Designing a minibinder for a bacterial dehydratase

How can a small helical protein hold on to a surface where oily side chains lie among charged ones and exposed backbone? Covering nonpolar groups releases water, but burying a polar group without a partner has a cost. That is the problem posed by this site on 3-hydroxyacyl-[acyl-carrier-protein] dehydratase from Myxococcia.

The target sequence, which may be one domain of the protein: MPTRLNINQIMQFLPHRFPFLFIDAVEDVIPGKELHARKCVSINEMTFLGHFPDNPVVPGVLQIEAMGQCAALLGVLSGAKLDDDKSIYVTAITDCKFRKPVIPGDVMKMVARVERQRLGMWKFACETRVNDGVVSEARITATTGPKVRPEPLPPELPAPPLGKKGSKAESPTPS

The starting binder, of 63 residues: GEEPVSIDELMEAARRSGQSFLRLLLRAIKEAGMMEQVMSEREARWLLRILRALAREREEARR

Predicted complex (target, then binder):
């Protein structure tokens, strides 16, 4: 079992895609126990289109989504050894805390740890660290079910909140 | 002066944009009664705008 995954390997296990895939790499995984991942935070990410123009910060809800993706990935890697036709996805959260803002230039070090596993239900303790300090945490419940495919995104990025009409860049329509 | 964003609006925008896993997270937040703990009103408005933009792009690609 490889203990590290690059983005192409992650995309084989998770259906999430841009702009809501938040795991850049897995740094270590112990199936059934824990997963350590990172997300590099850059100023030019879609996240900072309008959030906020004079104060870019990673939204708390997306930090929870990132930790949830780490938990789901751990569940898939733990369940994939037993059954390749199933997926695992978040069904509940508790105990969310946000301690420090996350900004461009930070590296989010995310950890998901299995606290409990029962017949297709998994409970995880998750945290995110920046510079060895905890910035956010949550407890996440994920449930196994049939594989879920994300609906396709258009080939172009969505218009920013400040954008005008939703024309394709290659073939703009007259206004 | 804008109206408050509801979690149901966020969930519907996630559905329309094809963001199925984010919709499931939003439902978990709703069922836990934790919307205010996980996002401010300003963040909720931002997220709603992003999801609606994604939904419009998706709907236009369908023609």
């Amino acid at each position: 079992m490889p203990t590290r995954l690059n983005i192409n390997q992650i995309m084989q296990f998770l259906p999430h895609r841009f702009p809501f895939l938040f795991i850049d790499a897995v740094e270590d995984v112990i199936p059934g126990k824990e997963l350590h991942a990172r997300k590099c935070v850059s100023i030019n990410e879609m996240t900072f289109l309008g959030h906020f123009p004079d104060n870019p910060v990673v939204p708390g809800v997306l930090q929870i989504e990132a930790m949830g993706q780490c938990a789901a990935l751990l569940g898939v890697l733990s369940g994939a050894k037993l059954d390749d036709d199933k997926s695992i996805y978040v069904t509940a959260i508790t105990d969310c805390k946000f301690r420090k803002p996350v900004i461009p230039g930070d590296v989010m070090k995310m950890v998901a740890r299995v606290e409990r596993q029962r017949l297709g239900m998994w409970k995880f303790a998750c945290e995110t660290r920046v510079n060895d300090g905890v910035v956010s945490e949550a407890r996440i419940t994920a449930t196994t079910g049939p594989k879920v495919r994300p609906e396709p995104l258009p080939p172009e990025l969505p218009a920013p909140p400040l954008g005008k009409k939703g024309s394709k860049a290659e073939s703009p329509t007259p206004s | 002066g804008e109206e408050p964003v509801s979690i149901d609006e966020l969930m519907e925008a996630a559905r329309r944009s094809g963001q199925s896993f984010l919709r499931l997270l939003l439902r978990a937040i709703k069922e836990a009664g934790m919307m205010e703990q996980v996002m401010s009103e300003r963040e909720a408005r931002w997220l709603l705008r992003i999801l609606r933009a994604l939904a419009r792009e998706r709907e236009e690609a369908r023609r």

All structures and effects on binding here come from computer prediction, not from experiments. Each round makes one replacement in the binder and compares the result with the parent, the best design so far.

What happens when glutamine 19 is changed to glutamate? The replacement is predicted to be tolerated, and the parent stays. Both side chains rest against the target's Phe20 from a binder loop, so their similar shape seems to matter more than their charge.

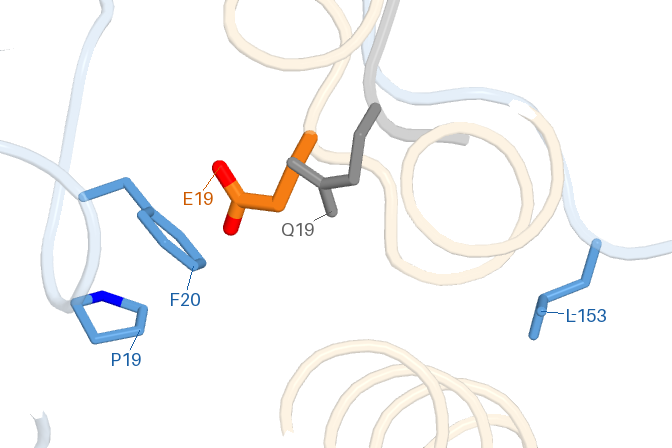
Glutamine 19 to glutamate near the target's Pro19, Phe20 and Leu153, with the old side chain gray, the new one orange and target residues blue. Here and below, any dashes link polar atoms that lie close in one sampled model; the text follows the consensus of the predictions, so the two can differ.

How does methionine 34 to leucine fare in helix 3? It comes out level in the prediction and is not kept. Methionine touches the target's Ile93, Thr94 and Cys96, while leucine retains only Ile93. The binder's Gln37 now reaches Cys96, which may help compensate.

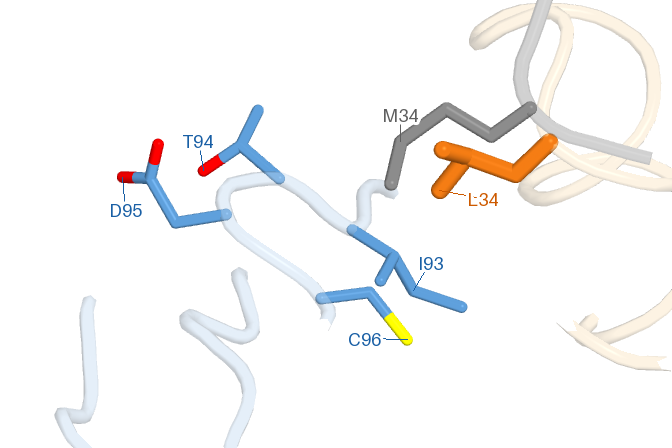
Methionine 34 to leucine beside the target's Ile93, Thr94 and Cys96.

What follows from leucine 22 to threonine in helix 2? The prediction puts it far behind. Leucine lies against the target's Phe20, whereas with threonine the binder cannot be placed reliably. A shorter, more polar side chain probably covers that ring poorly.

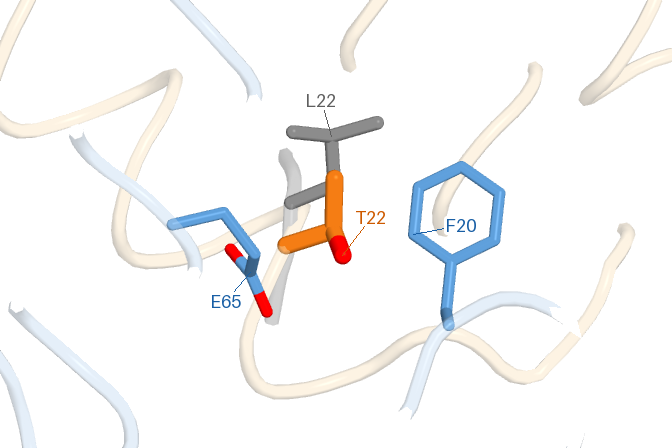
Leucine 22 to threonine near the target's Phe20 and Glu65.

Does glutamate 43 to glutamine, in helix 4, make a difference? It is predicted to be tolerated, without displacing the parent. The binder moves, and the side chain keeps the target's His51 while exchanging Pro59 for Phe52. The negative charge appears dispensable in this parent.

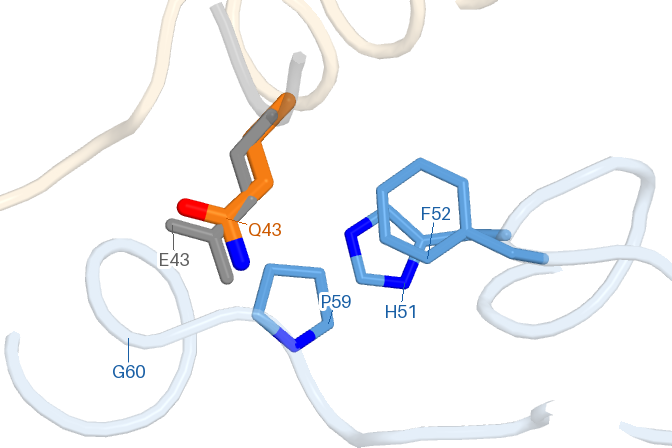
Glutamate 43 to glutamine near the target's His51, Phe52 and Pro59.

Further along helix 4, what does arginine 58 to phenylalanine do? This replacement is predicted to be damaging. Arginine forms a salt bridge with the target's Glu151 and leans on Pro154, but phenylalanine finds no lasting partner. Losing the charge pair is a likely cause, though the binder's Glu43 and Ile50 also lose contacts.

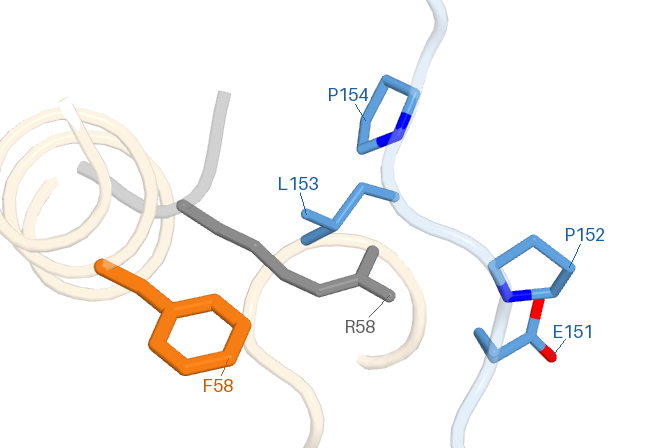
Arginine 58 to phenylalanine near the target's Glu151 and Pro154.

And its neighbor, glutamate 57 to isoleucine? The prediction shows no real change, so the parent stands. Neither residue engages the target consistently, and a new contact between the binder's Ser20 and the target's Val148 brings no evident benefit.

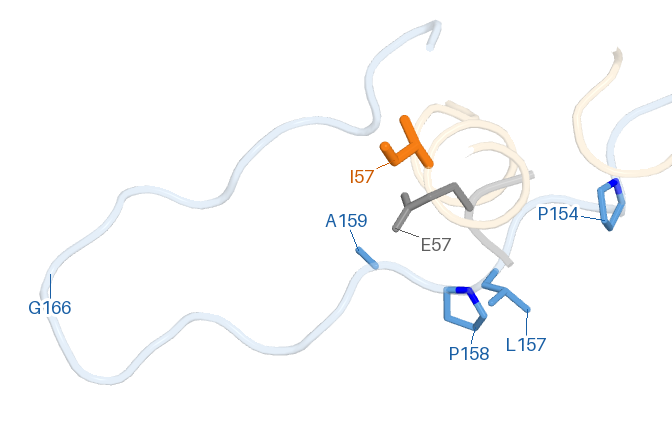
Glutamate 57 to isoleucine, with the target's Pro154, Leu157 and Pro158.

What is the effect of valine 38 to alanine in helix 3? It is predicted to be tolerated but is not adopted. Alanine gives up the target's Ile64 and Cys96, yet preserves the backbone-to-backbone hydrogen bond with Val61. That bond needs no particular side chain, which may explain the tolerance.

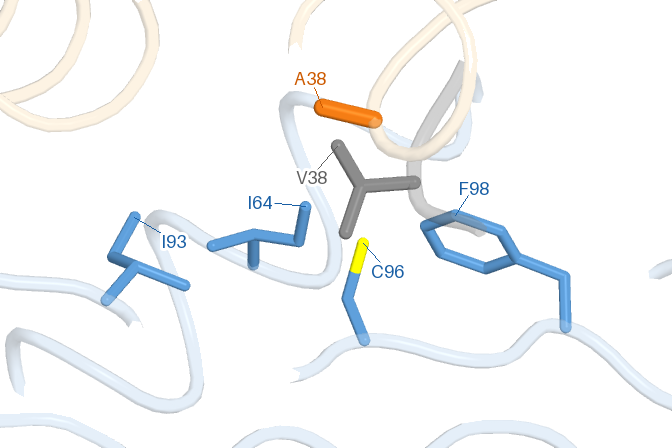
Valine 38 to alanine near the target's Ile64, Cys96 and Phe98.

Where does alanine 28 to glutamate, in helix 2, leave the design? It comes out behind in the prediction. Alanine sits against the target's Ala92; glutamate meets Thr91 instead, and the binder's Ile29 and Met34 lose contacts on the same strand. A long, charged side chain probably fits this close approach badly.

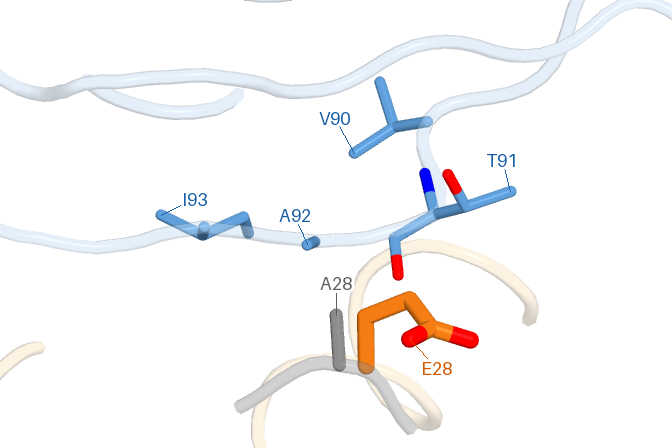
Alanine 28 to glutamate beside the target's Thr91, Ala92 and Ile93.

What about leucine 22 to glycine? It is predicted to be severely damaging. Leucine's contact with the target's Phe20 gives way to a complex with no dependable arrangement. Glycine offers no side chain to cover the ring and may also loosen the helix.

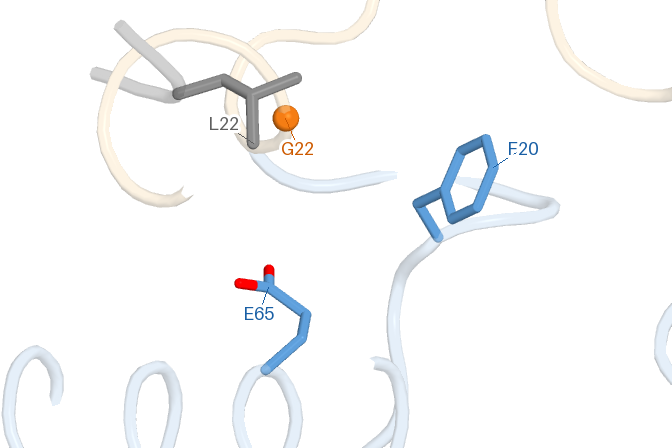
Leucine 22 to glycine near the target's Phe20 and Glu65.

How does leucine 22 to phenylalanine compare? It comes out ahead in the prediction and becomes the parent. The binder repositions, and the ring reaches the target's Val61, Leu62 and Glu65 as well as Phe20, apparently filling space that leucine leaves open. The binder's Glu43 also gains a hydrogen bond to the target's His51.

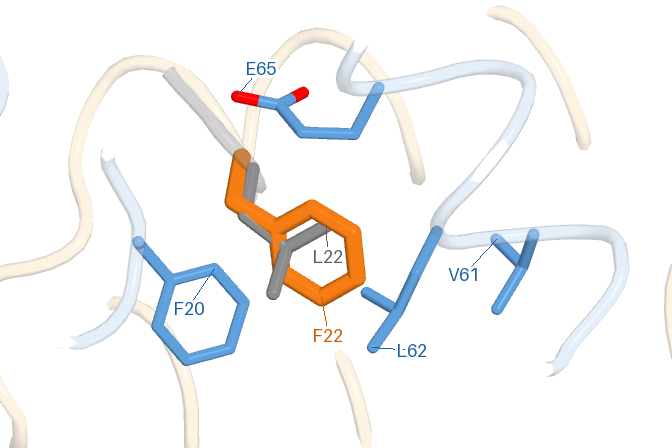
Leucine 22 to phenylalanine among the target's Phe20, Val61, Leu62 and Glu65, with the old binder laid onto the new pose.

With Phe22 in the binder, what does methionine 34 to threonine do? The design falls far behind in the prediction. Methionine touches the target's Ile93 and Cys96, but the threonine variant has no trustworthy placement. Since leucine is tolerated in the earlier parent, this position seems to need a sizeable nonpolar side chain.

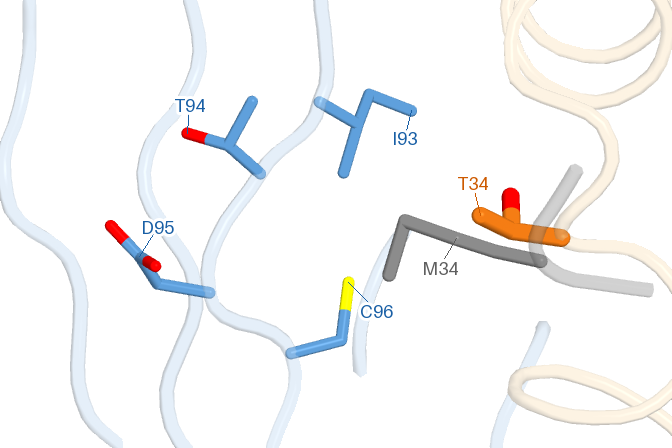
Methionine 34 to threonine beside the target's Ile93 and Cys96.

What comes of tryptophan 46 to serine in helix 4? Heavy damage is predicted. Tryptophan spans the target's Thr47, Gly50, His51, Pro59 and Leu62 and hydrogen-bonds to the backbone of Leu49. Serine retains only His51, and the binder shifts. It is presumably too small to supply either the broad surface or the bond.

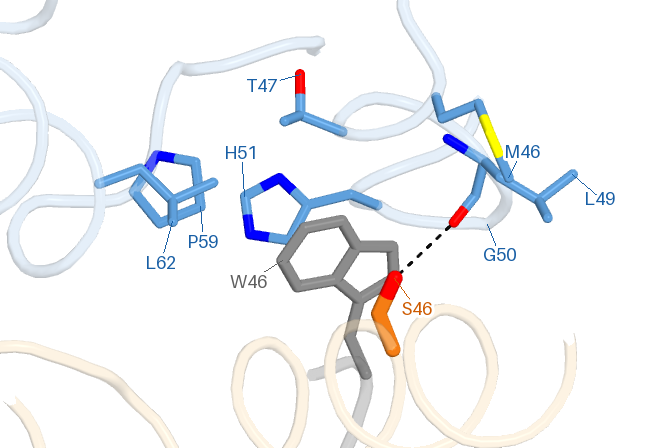
Tryptophan 46 to serine among the target's Thr47, Leu49, His51, Pro59 and Leu62.

In the same helix, how does leucine 54 to lysine turn out? It comes out behind in the prediction. Leucine covers the target's Pro19 and Phe20, while lysine only grazes Pro19. A flexible, charged side chain is probably a poor match for these nonpolar rings.

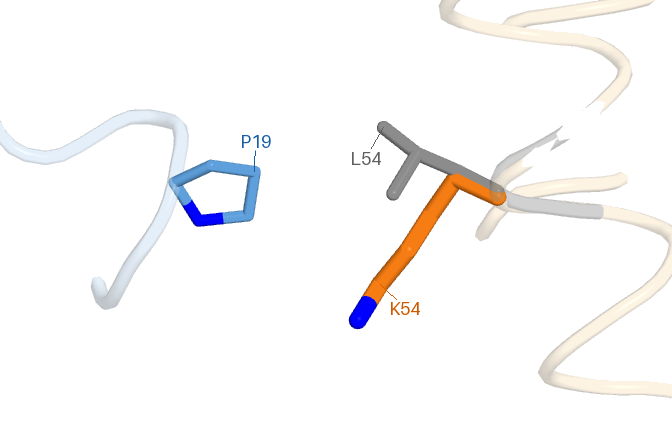
Leucine 54 to lysine near the target's Pro19, with the old binder laid onto the new pose.

Does aspartate 8 to glutamate, in helix 1, matter? It is predicted to be tolerated, and the parent is unchanged. Both residues carry the same charge, and neither has a lasting contact with the target.

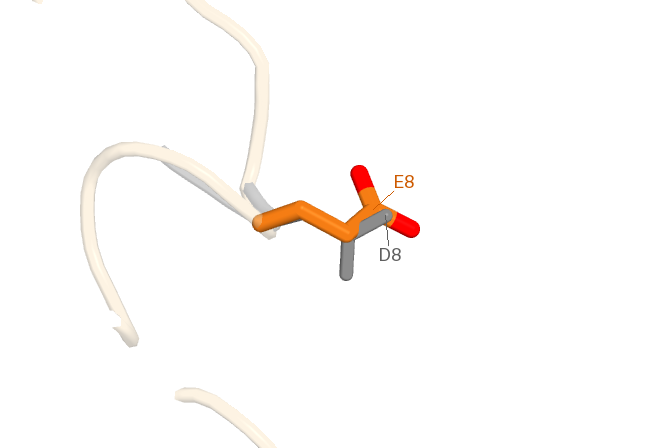
Aspartate 8 to glutamate, with the old binder laid onto the new pose and no target residue close enough to draw.

What does the prediction make of methionine 39 to arginine? It places the variant far behind. Methionine reaches from a binder loop to the target's Val61, and with arginine the binder's position becomes uncertain. Bringing a charge against this nonpolar spot is a plausible cause.

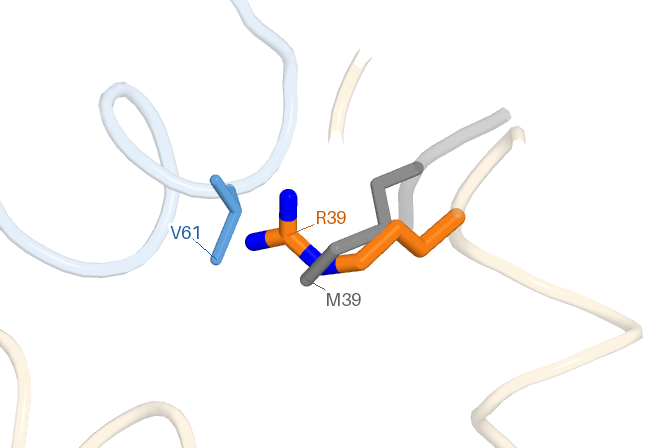
Methionine 39 to arginine near the target's Val61, with the variant laid onto the earlier design's pose.

What happens with methionine 11 to tyrosine in helix 1? This is predicted to be severely damaging. Neither side chain holds a contact with the target, so direct contacts do not explain it. The binder moves and its Glu43 loses the hydrogen bond to the target's His51, perhaps because tyrosine disturbs the binder's own packing.

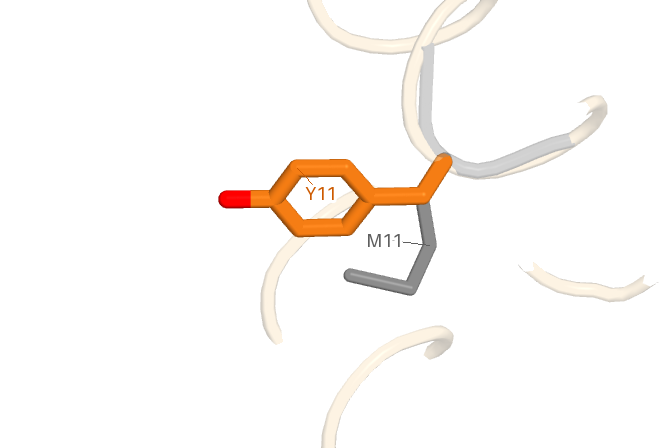
Methionine 11 to tyrosine, with the old binder laid onto the new pose and no target residue close enough to draw.

Back in helix 2, what does leucine 25 to valine bring? It is predicted to be advantageous and is carried forward. Leucine touches the target's Ile64, Glu65 and Ile93, and valine keeps only Ile93. As the binder resettles, however, its Phe21 leaves the target's Pro15 and gains Glu65, Gly68 and Gln69. The smaller residue seems to make room for that ring.

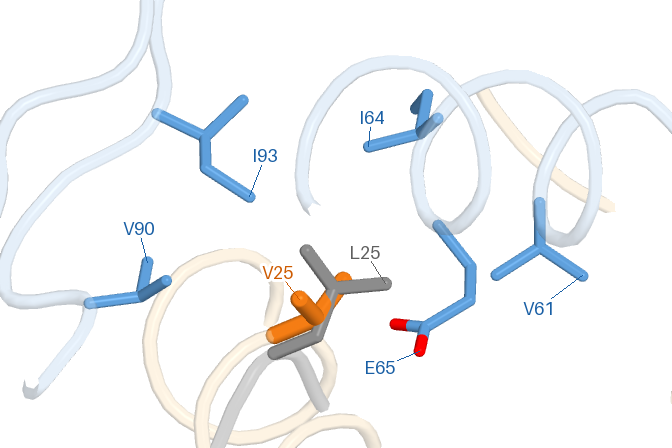
Leucine 25 to valine near the target's Ile64, Glu65 and Ile93.

With Val25 in the binder, how does phenylalanine 22 to leucine fare? It comes out behind in the prediction, so phenylalanine stays. Leucine keeps the target's Phe20 and Glu65 but misses Val61 and Leu62. The binder shifts, and its Val38 loses the backbone hydrogen bond to Val61. The larger ring appears to help seat this region in both backgrounds.

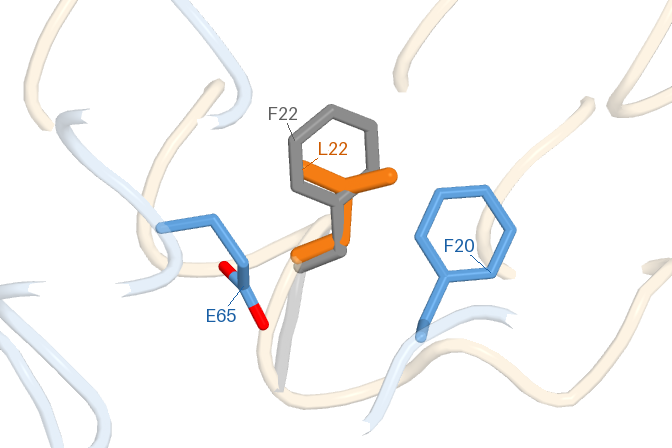
Phenylalanine 22 to leucine near the target's Phe20 and Glu65, with the old binder laid onto the new pose.

What is the result of leucine 24 to serine, also in helix 2? It comes out far ahead in the prediction and becomes the parent. Leucine touches only the target's Tyr89; serine keeps that contact, adds Val90 and hydrogen-bonds to its backbone. The binder's Phe21 gains the target's Ile88 and Tyr89, although Val25 loses Ile93. A small polar residue probably lets the helix nestle against this strand.

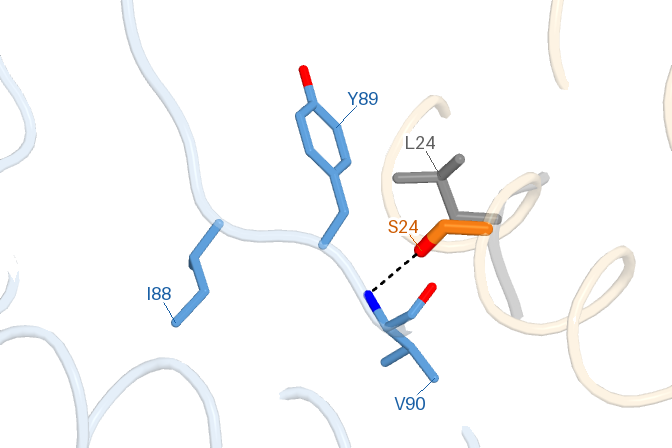
Leucine 24 to serine beside the target's Ile88, Tyr89 and Val90.

This design is the best overall and comes out far ahead of the start in the prediction, with a confidently modelled interface. It carries leucine 22 to phenylalanine, leucine 25 to valine and leucine 24 to serine.

Its sequence: GEEPVSIDELMEAARRSGQSFFRSVLRAIKEAGMMEQVMSEREARWLLRILRALAREREEARR

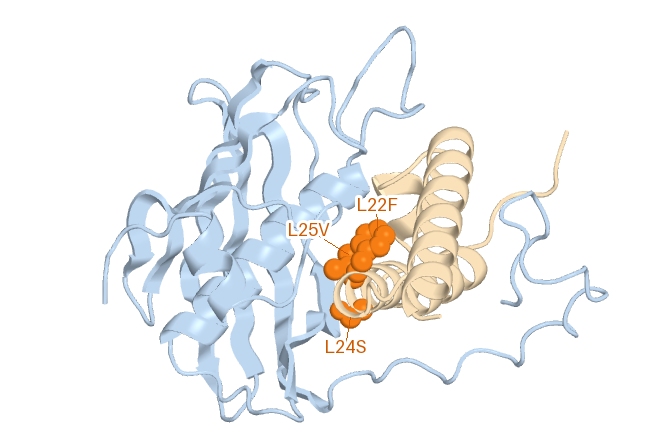
The final complex, with the target pale blue, the binder pale orange and the side chains that differ from the start as orange spheres.

So what does this target want from a binder? The predictions favor large aromatic residues with small ones nearby. On the binder, Phe22 covers the target's Phe20, Val61 and Leu62, and Trp46 spreads over the loop around His51 while bonding to its backbone. Phe21, never itself replaced, lies between the target's Glu65 to Ala72 helix and Ile88 to Val90 strand. Around it, the predictions prefer a small hydrogen-bonding residue at binder position 24, valine over leucine at 25, and alanine over glutamate at 28.

They also favor sizeable nonpolar side chains at binder positions 34, 39 and 54, and an arginine near the target's Glu151, a role that Arg58 plays at the start and Arg15 in the final model. Positions 8, 19, 38, 43 and 57 accept the replacements tried. The changes predicted to be worth avoiding are shrinking positions 22 or 46, putting threonine at 34, adding charge at 28, 39 or 54, and placing phenylalanine at 58 or tyrosine at 11.